Interviewer: The binder covers a patch of loops, short helices and strand edges on a winged helix DNA-binding protein, where hydrophobic side chains lie among charged ones. The binder itself is a 67-residue minibinder that presents two helices.

The target sequence is MTLNWGLVGYVKRSKNRQQVLRILSIPLSPSDIAKKLKISLTHASKIIRELNAKGLVKCLNEELKVGRIYQKNKVADEILDYLSKTDK

The starting binder is SSPEAQKLEARIESIKEDIKAIKAAIKEIEAQPASVENEAHKRRLEKILKRLKKLLKKVKKEKAAAS

In silico complex, binder last:
């Protein structure tokens, strides 16, 4: 029904956030993200931690505590869909 | 049920969801053209999947002991 306006704006304001979310359709580590987007590991890790804190990505192996991989969730999918439809 | 058993059940559900997501990701990679990068990524996901399945069995045993 209604999107979280704050989360939509949070994603819309950063090309890096949008790019990270787009490639996280497949689970990736922060190192994978850094390589694909040609940014530093430190920068990729910071973006992932922020997206995780906002509830837009999920760690798929949290219980293992090693070699963390992340994937975007359904809320992030809805936000990306909204942004793609309103770019007219 | 006990508070400990409820916490273990929540962990079991979370691990099951992670396993489902990783299985889907492996299938997606298998549909892509073969490459060194794709094979390495698939093998890493398979290793994580095996470890999660082993952990799931352990947590299920812990829940059974707590009930």
């Amino acid at each position: 029904m209604t999107l979280n306006w704050g989360l939509v704006g949070y994603v819309k304001r950063s090309k890096n956030r949008q790019q990270v979310l787009r490639i996280l359709s497949i689970p990736l580590s922060p190192s994978d993200i850094a390589k694909k987007l040609k940014i530093s590991l430190t920068h990729a890790s910071k973006i992932i931690r922020e997206l995780n804190a906002k509830g837009l990505v999920k760690c798929l192996n949290e219980e293992l505590k090693v070699g963390r991989i992340y994937q975007k969730n359904k809320v992030a999918d809805e936000i990306l869909d909204y942004l793609s439809k309103t770019d007219k | 049920s006990s508070p400990e058993a409820q916490k273990l059940e929540a962990r079991i559900e979370s691990i099951k969801e992670d396993i489902k997501a990783i299985k889907a990701a492996i299938k997606e990679i298998e549909a892509q053209p073969a490459s060194v990068e794709n094979e390495a990524h698939k093998r890493r996901l398979e290793k994580i999947l095996k470890r999660l399945k082993k952990l799931l069995k352990k947590v299920k045993k812990e829940k059974a002991a707590a009930s």

How should we read the outcomes?

Designer: All structures and binding effects here are computed, and none is measured. Each round makes replacements in the incumbent, the best design so far, and is compared with it.

Interviewer: What happens with S14P, I48V and L52Y?

Designer: S14 in helix 1 has no lasting contact, while in helix 2, I48 rests on target N61 and I69, and L52 on target L64. Predicted binding is greatly reduced, and no reliable pose emerges. Proline may disrupt the helix, but any of the three could be responsible.

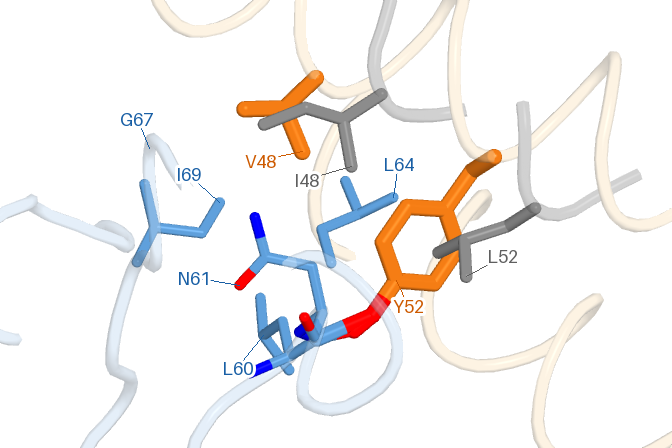
I48V and L52Y near target N61, L64 and I69, with old side chains gray, new ones orange and target residues blue. Only one of the repeated predictions is pictured each time, with dashes for its possible hydrogen bonds; the description keeps to bonds found in a majority of the models.

Interviewer: And D18Y, A25L and H41I?

Designer: D18 forms a salt bridge with target K58 and touches L60. A25 meets target P27, and H41 in helix 2 lies against target I26 and hydrogen-bonds to the P27 backbone. The modelled interaction gets much weaker. Without a trustworthy pose, contacts cannot explain why.

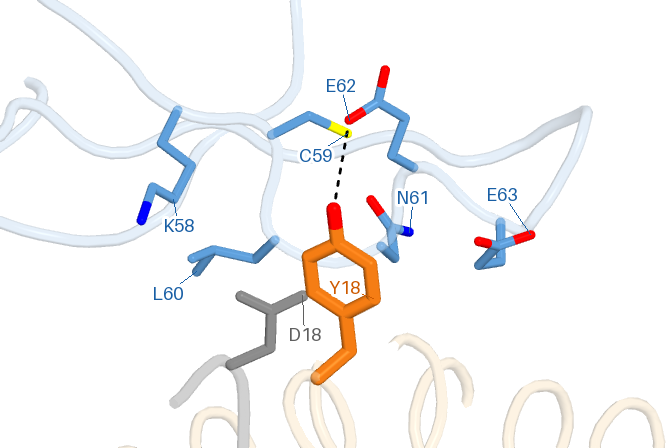
D18Y beside target K58, L60 and E63.

Interviewer: What about E28I alone?

Designer: E28, in helix 1, only grazes target I26. Predicted binding is essentially unchanged. Isoleucine settles against I26, but binder I15 loses target E63, possibly offsetting the gain. The starting design remains the incumbent.

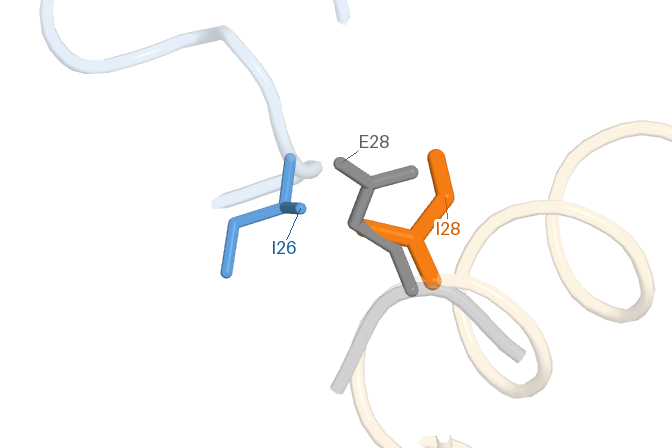
E28I beside target I26.

Interviewer: How does D18L fare with L52Y?

Designer: D18 contacts target K58 and L60, and L52 contacts target L64. This is expected to be a far weaker binder, with no dependable pose. Losing a polar group at 18 or crowding position 52 could each explain it.

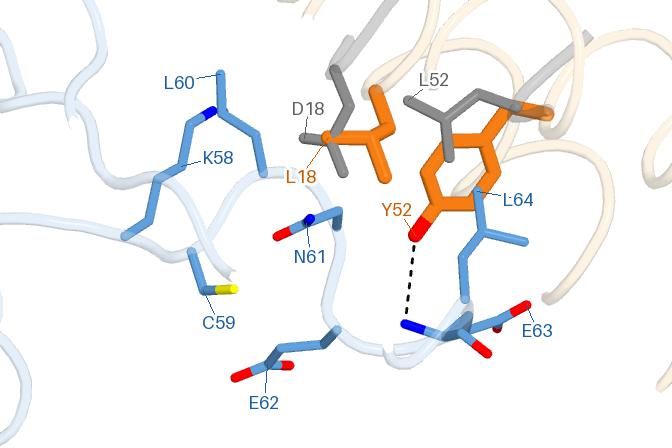
D18L and L52Y near target K58, L60 and L64.

Interviewer: What do E17N and I29V do?

Designer: Both are in helix 1, where E17 brushes target K58 and I29 leans on target I26. The predicted effect is about neutral. Neither new residue keeps a contact, and binder D18 loses its salt bridge, while binder S14 gains a hydrogen bond to target E63. The old contacts seem dispensable, but the incumbent stays.

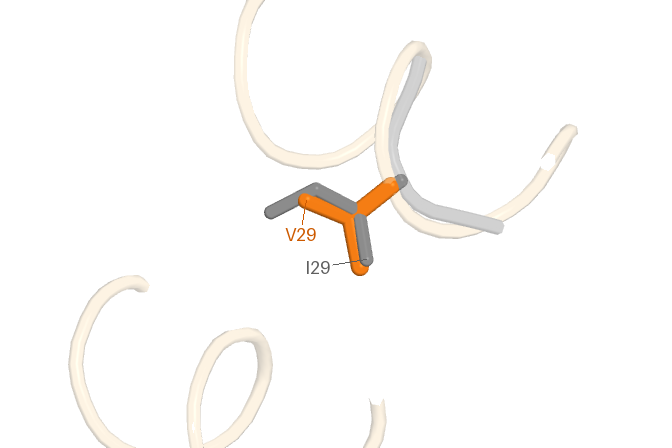
I29V, with the old binder overlaid on the new pose and no target residue close enough to draw.

Interviewer: What about S14R, E62Q and S67Q in the binder?

Designer: None of the old residues, in helix 1, helix 2 and the tail respectively, holds a steady contact. Predicted binding is improved, and all three carry forward. R14 forms a salt bridge with target E63, while both glutamines stay off the target. That charge pairing is the likeliest cause, though it is not isolated.

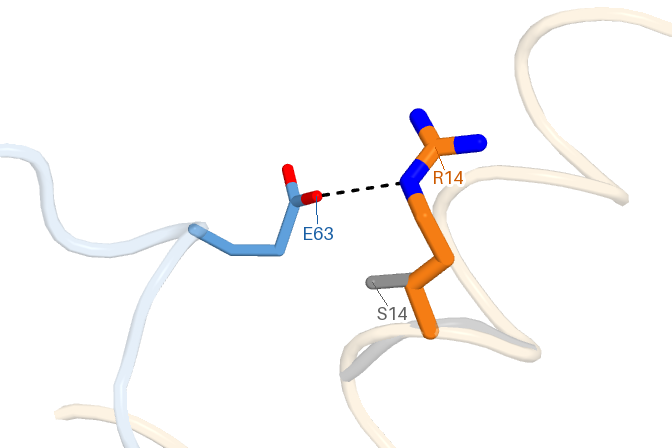
S14R and target E63, with the old binder overlaid on the new pose.

Interviewer: How about A21I?

Designer: A21, in helix 1, sits against target L60. The modelled interaction gets weaker. Isoleucine still touches L60, but despite gains elsewhere, binder E37 loses a salt bridge to target K36 and binder L45 leaves target P27. Branching close to the backbone may nudge the binder out of position.

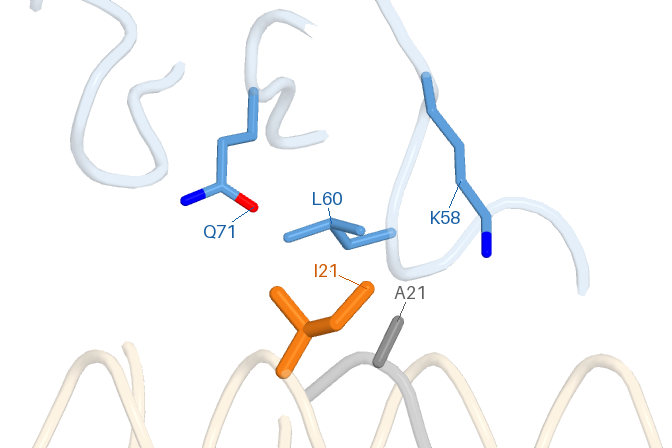
A21I among target K58, L60 and Q71.

Interviewer: And R11H, D18V and R51L together?

Designer: R11 in helix 1 makes a salt bridge with target E63, D18 now touches only target L60, and R51 in helix 2 lies along target L64. The predicted effect is strongly negative. Each keeps its partner, but histidine offers a hydrogen bond in place of the salt bridge, and binder I15, I22 and L45 lose their packing. The damage may be cumulative.

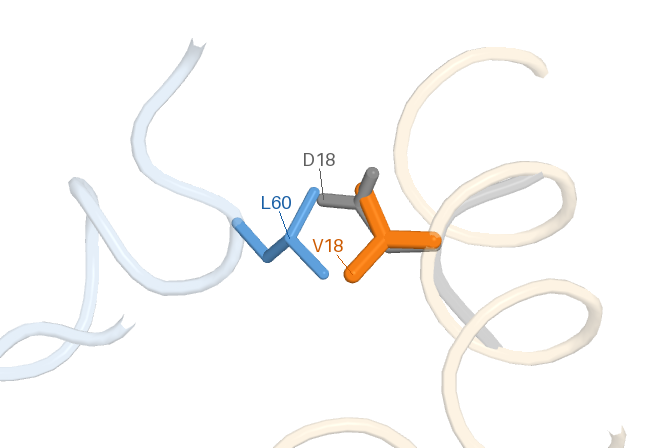
D18V and target L60, with the old binder overlaid on the new pose.

Interviewer: What comes of I48M with L52A?

Designer: I48 covers target N61 and I69, and L52 covers target L64. Predicted binding is sharply reduced. Methionine additionally reaches L64, but alanine hardly touches it, and binder I22 loses target L60. A flexible methionine probably cannot make up for the missing leucine, though their effects are not separated.

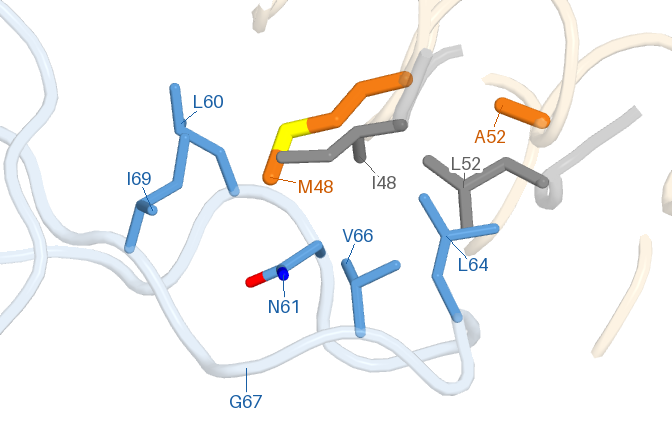
I48M and L52A near target N61, L64 and I69.

Interviewer: What does A25L do by itself?

Designer: A25 nestles against target P27. The variant is expected to be a weaker binder. Leucine meets target Q71 instead, and binder E37 and L45 lose target K36 and P27, respectively. This spot appears to suit a small side chain.

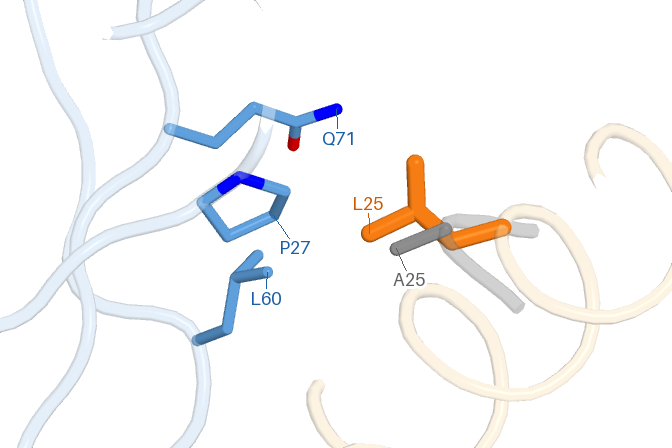
A25L near target P27, L60 and Q71.

Interviewer: And A21L with Q32M?

Designer: A21 touches target L60, and Q32, in the loop between the binder's helices, skims target I26. The modelled interaction gets stronger, making this the incumbent. L21 spans target K58 and L60, M32 rests on I26, and binder E28 gains a hydrogen bond to target Q71. Leucine branches farther out than isoleucine and may fit better, although methionine could share the credit.

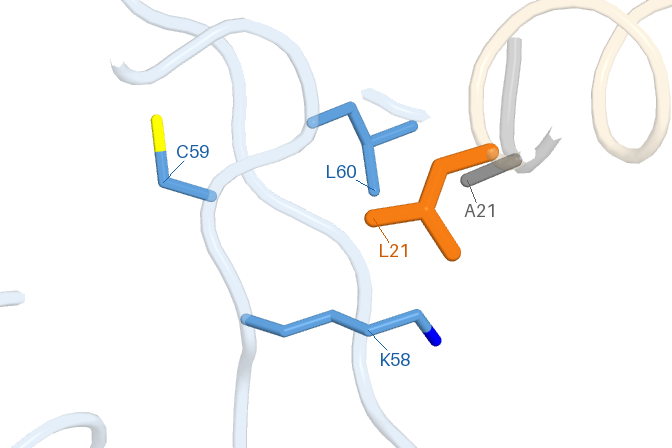
A21L beside target K58 and L60.

Interviewer: What about D18T, E28P and R44I?

Designer: D18 now lies along target L60 through E63, hydrogen-bonding to the backbone of E62 and E63. E28 bonds to target Q71, and R44 in helix 2 pairs with target D32. The predicted effect is heavily negative. Threonine keeps only L60, and the other two lose contact. Stripping these polar links is a plausible cause, as is proline within a helix.

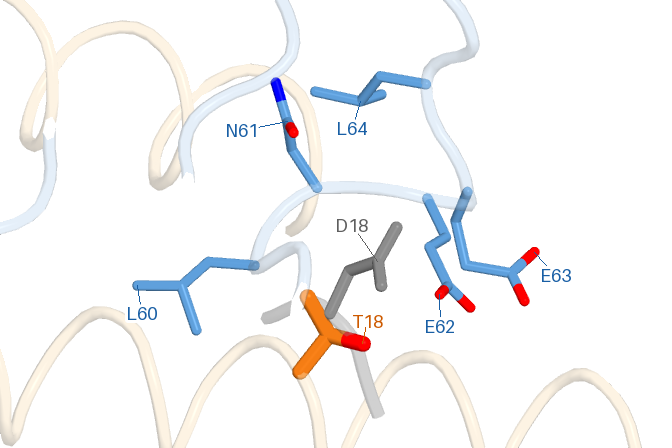
D18T beside target L60 through L64.

Interviewer: How do D18L and A25Y turn out?

Designer: D18 holds that same target backbone, while A25 now only lightly touches target P27, L60 and Q71. Predicted binding is greatly reduced, and the pose is uncertain. Leucine's side chain cannot hydrogen-bond and tyrosine may be too bulky, so either could be at fault.

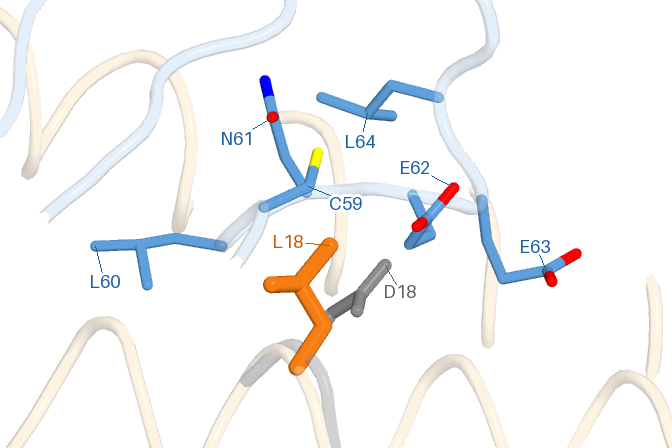
D18L near target L60 through L64, with the variant overlaid on the earlier design's pose.

Interviewer: And D18Q alone?

Designer: Again, aspartate runs along target L60 through E63 with its backbone hydrogen bonds. This is expected to be a stronger binder, and it becomes the incumbent. Glutamine makes the same contacts, so they do not explain the gain. It may help by keeping the hydrogen bonds while removing a negative charge beside target E62 and E63.

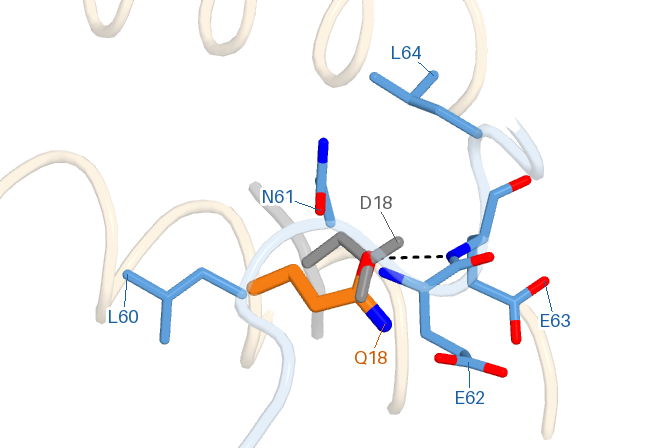
D18Q beside target L60 through L64.

Interviewer: What does I15R do?

Designer: I15, in helix 1, presses against target E63. The modelled interaction gets far weaker. R15 gains a salt bridge to E63, but binder R11 loses its own, R14 stops packing there, and Q18 leaves target N61. Despite other new polar contacts, three arginines may crowd and repel one another.

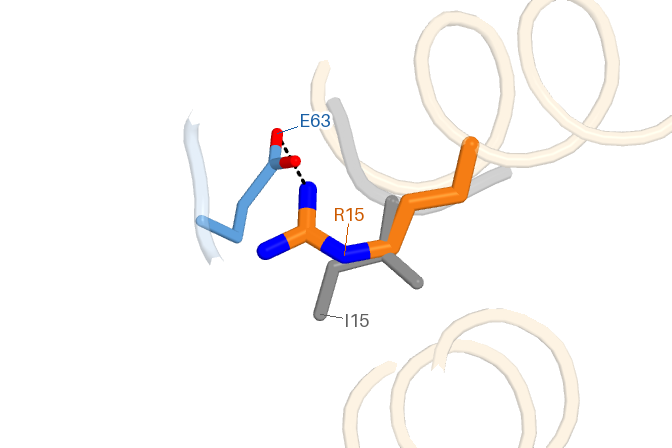
I15R beside target E63.

Interviewer: What about I29L with M32I?

Designer: I29 now just grazes target I26, while M32 rests on it. Predicted binding stays about level. L29 takes up that contact and I32 gives it up, apparently an even trade, so the incumbent stays.

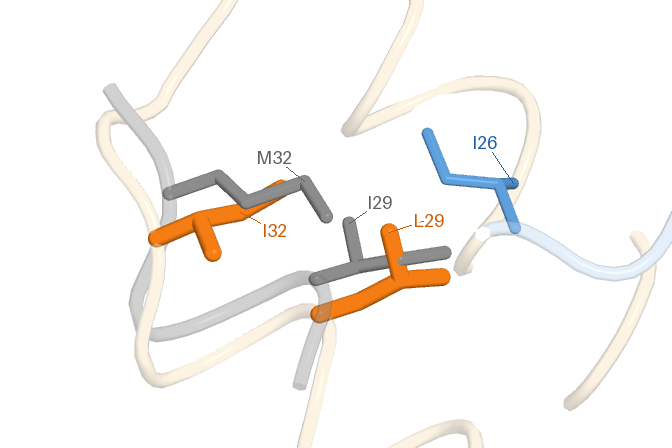
I29L and M32I near target I26.

Interviewer: Which design is best overall?

Designer: The one carrying S14R, D18Q, A21L, Q32M, E62Q and S67Q. Its predicted binding is greatly improved over the start, and its interface is modelled with confidence.

Its sequence is SSPEAQKLEARIERIKEQIKLIKAAIKEIEAMPASVENEAHKRRLEKILKRLKKLLKKVKKQKAAAQ

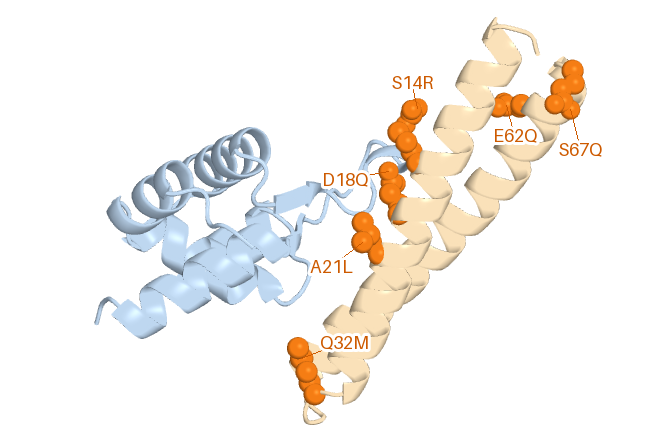
The final complex, with the target pale blue, the binder pale orange and side chains that differ from the start as orange spheres.

Interviewer: So what does this target want from a binder?

Designer: The predictions favor arginines at binder positions 11 and 14 pairing with target E63, with hydrophobic I15 alongside. At 18 they favor glutamine, neutral yet able to hydrogen-bond to the target backbone. The favored model also has binder L21 and I22 on target L60, I48 on target I69, L52 on target L64, and a small A25 by target P27. Binder R44 and E37 add salt bridges to target D32 and K36, while the edge around target I26 tolerates different hydrophobic arrangements.

They disfavor arginine at binder position 15, isoleucine at 21 and leucine at 25. Helical prolines, hydrophobic residues or threonine at 18, and tyrosine or alanine at 52 also look risky, although those appear only in combination with other replacements.